The target is a DUF3293 domain-containing protein from Betaproteobacteria.

Target sequence: MSYTEIPDDLIYVYRSAYYRAGVGHEAITLHVDQYSEPLARLLAASGHRCAAFITACNPFGAAESHEMNMKACLDLRKSLDRHVAQQSQIIEGEGIDPAGAWAAEKSFLVLGLNLETTKALGKEFGQNAVVWIGTEAIPRLVLLR

Starting minibinder: SRILRELAEFLGSPEGRDVPRFQFLFHRMRSENPGISEEDIEALRRASRGFQEAISAGESEEEIARAARNFLRVAEEALRRARRRA

Backbone model:
Amino acid sequence: MSYTEIPDDLIYVYRSAYYRAGVGHEAITLHVDQYSEPLARLLAASGHRCAAFITACNPFGAAESHEMNMKACLDLRKSLDRHVAQQSQIIEGEGIDPAGAWAAEKSFLVLGLNLETTKALGKEFGQNAVVWIGTEAIPRLVLLR
Amino acid sequence: SRILRELAEFLGSPEGRDVPRFQFLFHRMRSENPGISEEDIEALRRASRGFQEAISAGESEEEIARAARNFLRVAEEALRRARRRA
Repeated sequence: MSYTEIPDDLIYVYRSAYYRAGVGHEAITLHVDQYSEPLARLLAASGHRCAAFITACNPFGAAESHEMNMKACLDLRKSLDRHVAQQSQIIEGEGIDPAGAWAAEKSFLVLGLNLETTKALGKEFGQNAVVWIGTEAIPRLVLLR
Repeated sequence: SRILRELAEFLGSPEGRDVPRFQFLFHRMRSENPGISEEDIEALRRASRGFQEAISAGESEEEIARAARNFLRVAEEALRRARRRA
């Protein structure tokens, strides 16, 4: 049992979200604690053993303007560029509210990003949680506070 | 109703822009009130997007508050109609 300051209500929302990466019929939709065969195949084909799903939008959950969220996502993309060997490791994505109460959050699926780096970037960009995937291809919610 | 009071209190508070808290309350309203019609669910989604859009566009505090009040009005009516059908 990990210690966290994040309310259970918010954790429930993060677990229920859809984490979608890519476009068209090639898109991969990830769910916390559910195996993803498409992601397993992508990791194997690309030679990576892990991945991260991360955003810079709405730090600490607080709604921000579109302009501020776009700027934060550009800054996150710059940071990700420094942590990958190839830009093809960074796949555009979005976190989706299945109830439709809030618009999708611009995000990235990053192949080969280790857990320590994922947590550090999530904290830098004020995120309450990130999603990280190990070799088992099961997305896990990682609480940062 | 209790969920309507919680929504009003949340939206009128300094924390009324916490995205996951809003999402949670929206989910709870629906799950506790399965009698809300599909038409009213869609009206709620539109009102919630209007509230979000006011924030996203950097509208004035007055405009954001007006959008929040509109969401509450839509929620109140949806809940009232759901209780009549029960």

None of these binders has been made or assayed, so all structures and binding effects are predictions.

The first design puts Q23N into the starting binder, which serves as the initial template. Q23, on helix 2, lies against the target's V13, D97 and W102 and hydrogen bonds to D97. Predicted binding is far weaker, and the template keeps Q23. The variant cannot be placed on the target with confidence, so it has no new contacts to interpret. Asparagine has the same amide on a side chain one methylene shorter, which may cost both reach and nonpolar surface.

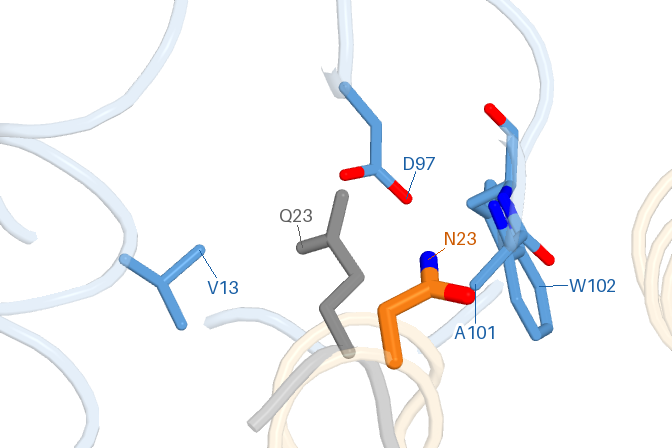
Q23N laid onto the starting pose near target V13, D97, A101 and W102, with the old side chain in gray, the new one in orange and target residues in blue. Dashes in these pictures mark polar contacts in a single prediction; the text follows the consensus of the predictions, so the two can differ.

Q23I replaces the same glutamine, with its packing against target V13, D97 and W102 and its hydrogen bond to D97. This substitution is favored by the calculation, and the design becomes the template. I23 gives up the hydrogen bond but keeps those neighbors and adds target A101. Nearby, binder H27 moves its hydrogen bond from target Y12 to D97 and touches A99, while binder F22 and Q52 lose their packing against target A101 and A103, respectively. A branched hydrocarbon probably suits this largely nonpolar patch well enough to outweigh the lost bond.

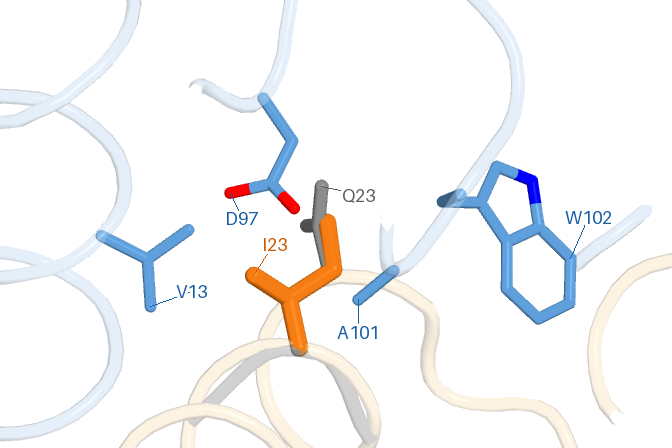
Q23I beside target V13, D97, A101 and W102.

Next, I23S exchanges the isoleucine that sits among target V13, D97, A101 and W102 for serine. It is expected to reduce affinity sharply, so I23 stays. As with asparagine, no reliable bound arrangement emerges. Taken together, the variants suggest that position 23 needs enough hydrocarbon to cover the patch: short polar side chains offer too little, glutamine supplies some through its methylenes, and isoleucine supplies the most.

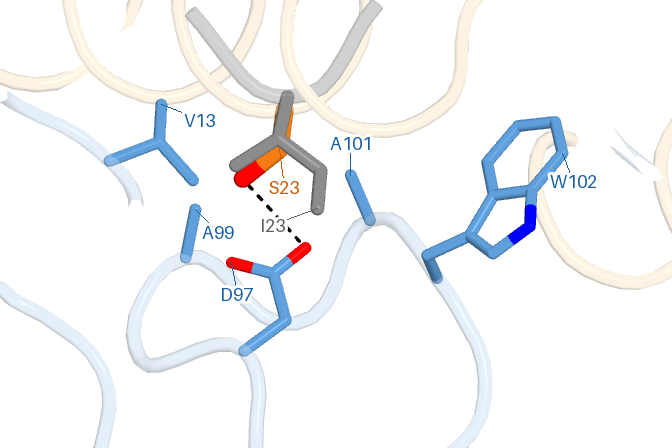
I23S with target V13, D97, A99, A101 and W102.

D18N alters the binder loop leading into helix 2, where D18 only grazes the target's L10, F60 and G61. Predicted binding is much stronger, and the template now carries D18N+Q23I. N18 forms a hydrogen bond to the backbone of target F60. The two side chains are almost the same size, but asparagine can donate a hydrogen bond to a backbone carbonyl, which a charged aspartate cannot. Removing the charge may also make it less costly to strip water from this position as the proteins meet.

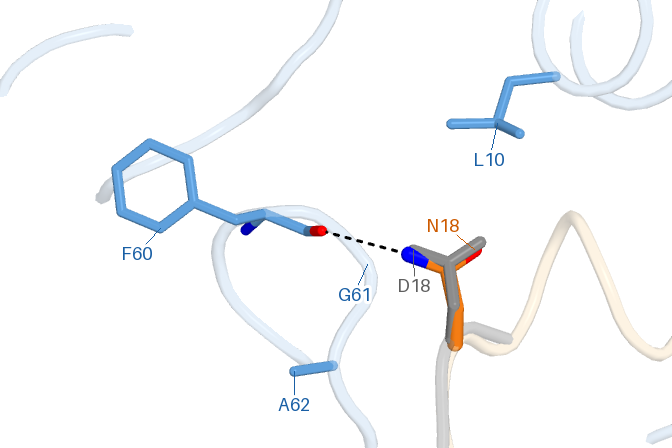
D18N next to target L10, F60, G61 and A62.

On helix 3, A57R replaces an alanine that has no consistent contact with the target. The calculation rates the design about level with the template, which retains A57. The arginine finds no lasting partner either, so its extra length and positive charge presumably stay in solvent.

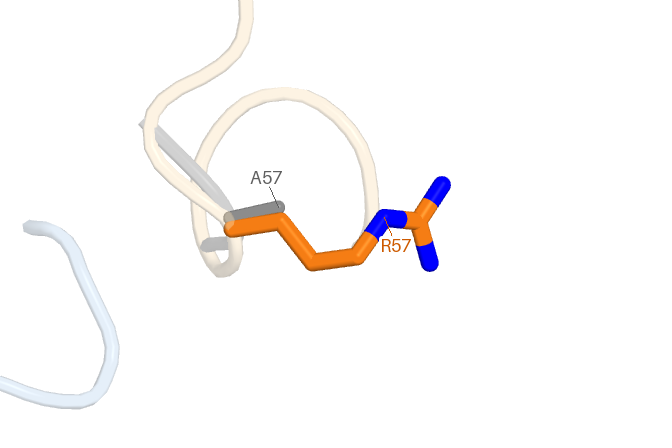
A57R on the binder, with no target residue near enough to be drawn.

R17W changes a loop residue whose backbone hydrogen bonds to the backbone of target A63. The design is disfavored by the calculation, and R17 remains. Tryptophan preserves that bond, and the binder even picks up packing from N18 to target G61 and from F22 to target A101. These contacts do not explain the result. A large hydrophobic ring may be poorly accommodated in this loop, but that is conjecture.

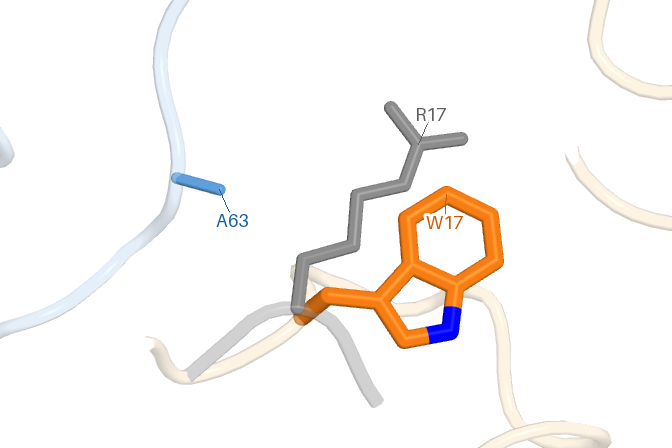
R17W alongside target A63.

With N18Q, the binder side chain that hydrogen bonds to the backbone of target F60 grows by one methylene. Predicted binding is weaker, so the template keeps N18. Glutamine still makes the bond and also rests against target G61. Having the bond is therefore not the whole story: the longer, more flexible side chain probably pays more to hold its amide in the place that asparagine reaches easily.

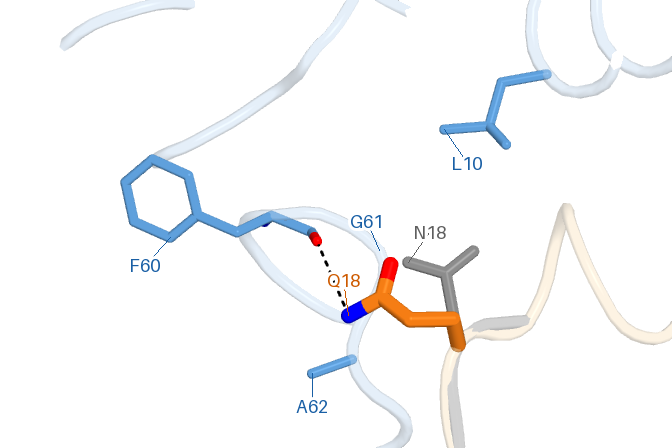
N18Q with target L10, F60, G61 and A62.

F51R replaces a helix 3 phenylalanine that lies against the target's W102. Expected affinity is essentially unchanged, and F51 is retained. R51 only brushes W102, while binder F22 regains its contact with target A101. That contact may offset the loss, or the phenylalanine may contribute little because binder V19, F22, I23 and Q52 also surround the tryptophan.

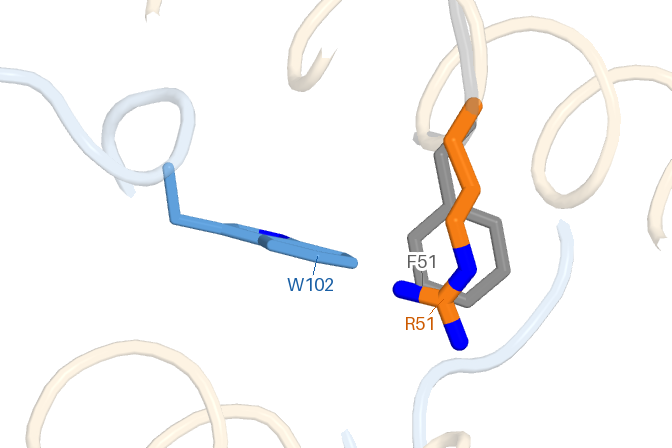
F51R beside target W102.

In helix 1, L11F puts an aromatic ring in place of a leucine that makes no persistent target contact. The calculation has no real preference, and the template is left alone. F11 does not engage the target either. The binder appears to accept a larger hydrophobic residue here without consequences for the interface.

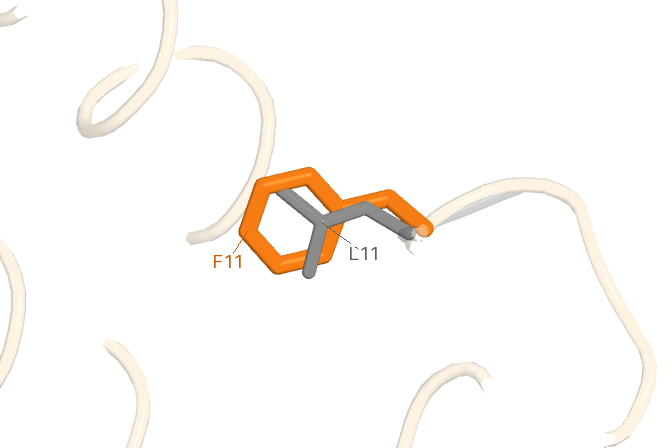
L11F on the binder, with no target residue within drawing range.

S31L lies further along helix 2 than position 23, at a serine with no regular partner on the target. Predicted binding stays about the same, and the substitution is not carried forward. Leucine just reaches target Y12, but such a glancing touch probably buries too little surface to matter.

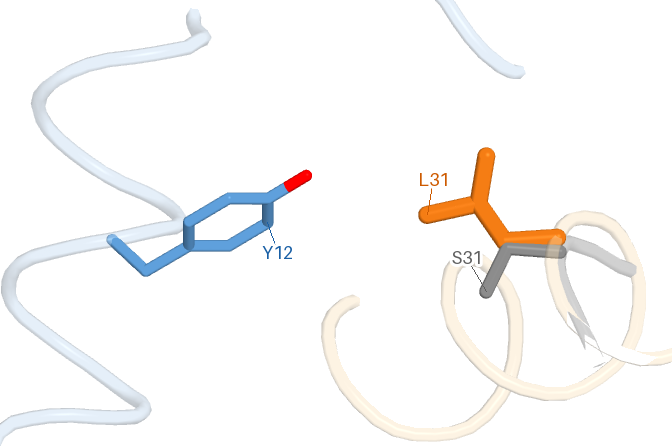
S31L near target Y12.

G50A adds a methyl group to a helix 3 glycine that has no stable contact with the target. The predicted effect is neutral, so G50 stays. The alanine likewise remains out of contact. Alanine generally stabilizes a helix relative to glycine, but any such benefit here does not show up in the computed binding.

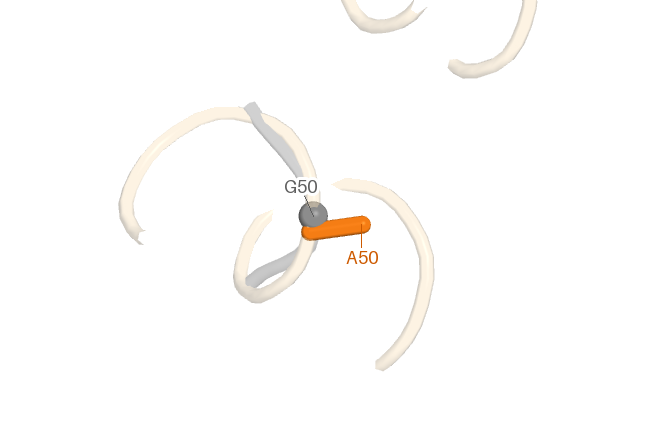
G50A on the binder, with no target residue close enough to show.

R30Q removes a positive charge from helix 2, where R30 makes only marginal contact with target A99. It is expected neither to enhance nor to reduce affinity appreciably, and the template keeps R30. Glutamine skims A99 in the same way, which suggests a rim position where the charge does little for the interaction.

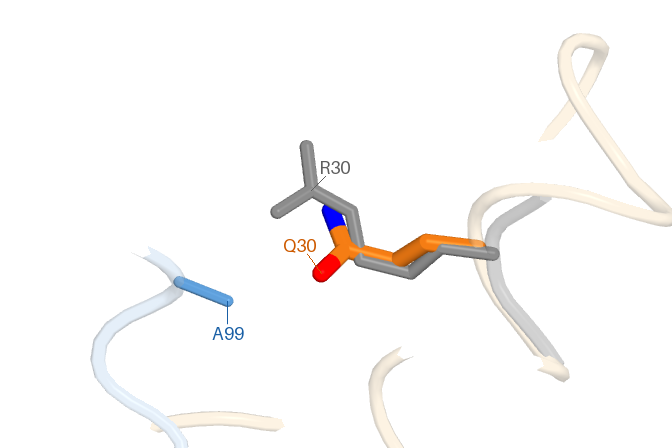
R30Q next to target A99.

Back in the loop, N18R puts a long, positively charged side chain in place of the asparagine bonded to the backbone of target F60. The calculation strongly disfavors it, and N18 is kept. R18 still hydrogen bonds to that backbone and adds packing against target A62, but binder P20 loses contact with target V13. Fitting arginine in may disturb the seating of the start of helix 2. Since aspartate also fares far worse than asparagine, a charge of either sign may be costly here.

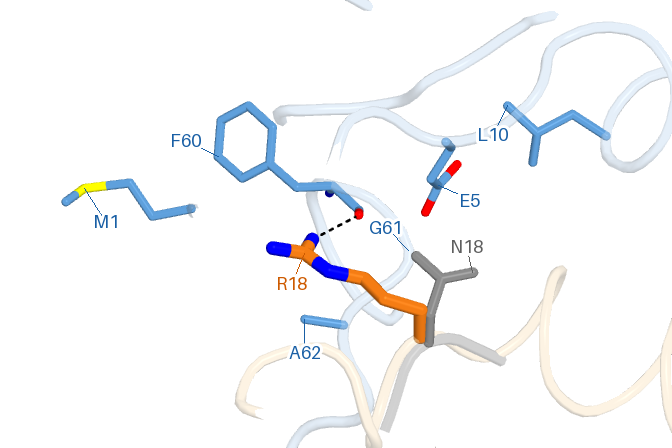
N18R among target M1, E5, L10, F60, G61 and A62.

Q52L replaces a helix 3 glutamine that, in the template, hydrogen bonds to the backbone of target A101 and A103 and leans on W102. The substitution is expected to reduce affinity and is not adopted. Leucine keeps the W102 contact but cannot make the hydrogen bonds, and the binder shifts on the target. Binder V19 and I23 now touch target F60, and P20 touches target D9. Meanwhile, the hydrogen bonds from binder R17, N18 and V19 to target A63, F60 and G61 disappear. The glutamine's amide likely helps fix the binder's orientation, and the added packing does not seem to repay the lost bonds.

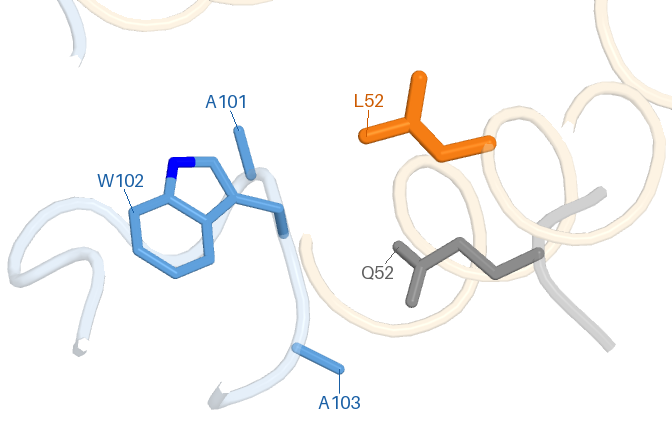
Q52L with target A101, W102 and A103.

N18H swaps the loop amide that bonds to the backbone of target F60 for an imidazole ring. Predicted binding is weaker, leaving the template as it is. H18 lies against target L10 and G61 without making the hydrogen bond, and binder P20 again loses target V13. The ring probably cannot present a donor in the same geometry. Among the residues tried at position 18, only asparagine combines small size, no charge and a hydrogen bond donor, which may be why the calculation prefers it.

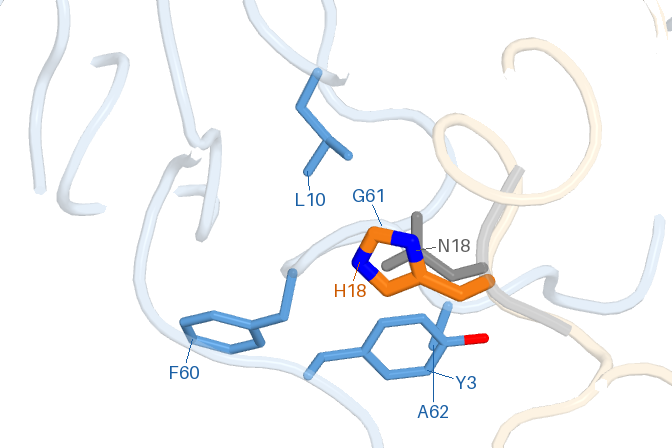
N18H near target Y3, L10, F60, G61 and A62.

P20K changes the proline near the start of helix 2, which nestles against target L10, V13, Y14 and G61. This design is heavily disfavored by the calculation, so P20 stays. Lysine keeps the contacts with L10, V13 and Y14 and forms a salt bridge with target E105. However, it loses G61, and binder N18 loses its bond to the F60 backbone. Proline's compact, rigid ring probably both fits this hydrophobic spot and positions the preceding loop, and a salt bridge appears to be poor compensation.

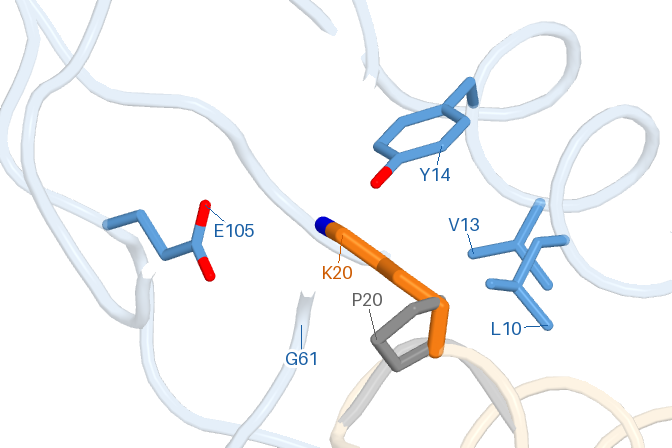
P20K with target L10, V13, Y14, G61 and E105.

H27Y enlarges a helix 2 residue whose steady contact in the current template is with target Y12. Predicted binding is about equal, and the template keeps H27. Tyrosine retains Y12, extends to target V13 and A99, and hydrogen bonds to target D97. The contacts alone do not explain why this brings no gain, though the cost of taking water away from the hydroxyl and the aspartate could cancel the benefit.

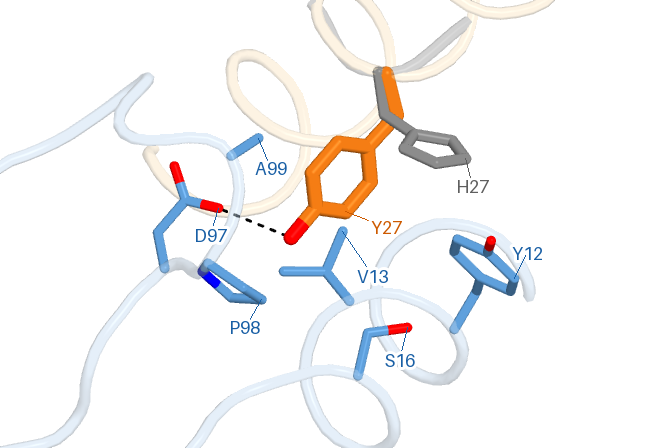
H27Y among target Y12, V13, S16, D97, P98 and A99.

The best design overall is D18N+Q23I. Its predicted binding is far stronger than that of the starting binder, and its interface is modelled with confidence.

Final sequence: SRILRELAEFLGSPEGRNVPRFIFLFHRMRSENPGISEEDIEALRRASRGFQEAISAGESEEEIARAARNFLRVAEEALRRARRRA

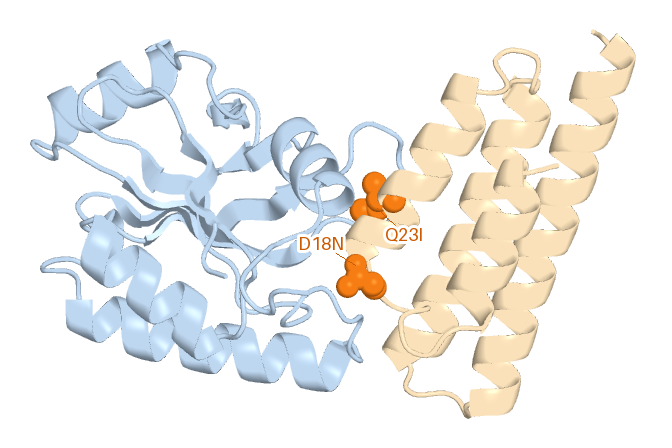
The whole final complex, with the target in pale blue, the binder in pale orange and the side chains introduced by D18N+Q23I as orange spheres.

For this target, the predictions favor a binder that combines nonpolar packing with well-placed hydrogen bonds to the backbone of the target's loops. On helix 2, they favor a substantial hydrophobic side chain, isoleucine among those tried, at position 23 against target V13, D97, A101 and W102. They also favor keeping proline at position 20 against target L10, V13, Y14 and G61. The preferred polar anchors are neutral amides: asparagine at binder position 18 for the backbone of target F60, and glutamine at 52 for the backbone of target A101 and A103.

The modelled interface also includes packing by binder V19, R21, F22, F24, F26 and I55, and hydrogen bonds from binder V19, R45, S48 and S56 to the target backbone. No design varies these positions, so their preferences remain open. The substitutions tried at binder positions 11, 27, 30, 31, 50, 51 and 57 make little predicted difference.

The calculations argue against short polar residues at binder position 23, charged or larger residues at 18, lysine at 20, leucine at 52 and tryptophan in place of R17. They also give no reason to chase extra contacts for their own sake, especially when those come at the expense of the hydrogen bonds between binder residues 17 to 19 and the target loop from F60 to A63.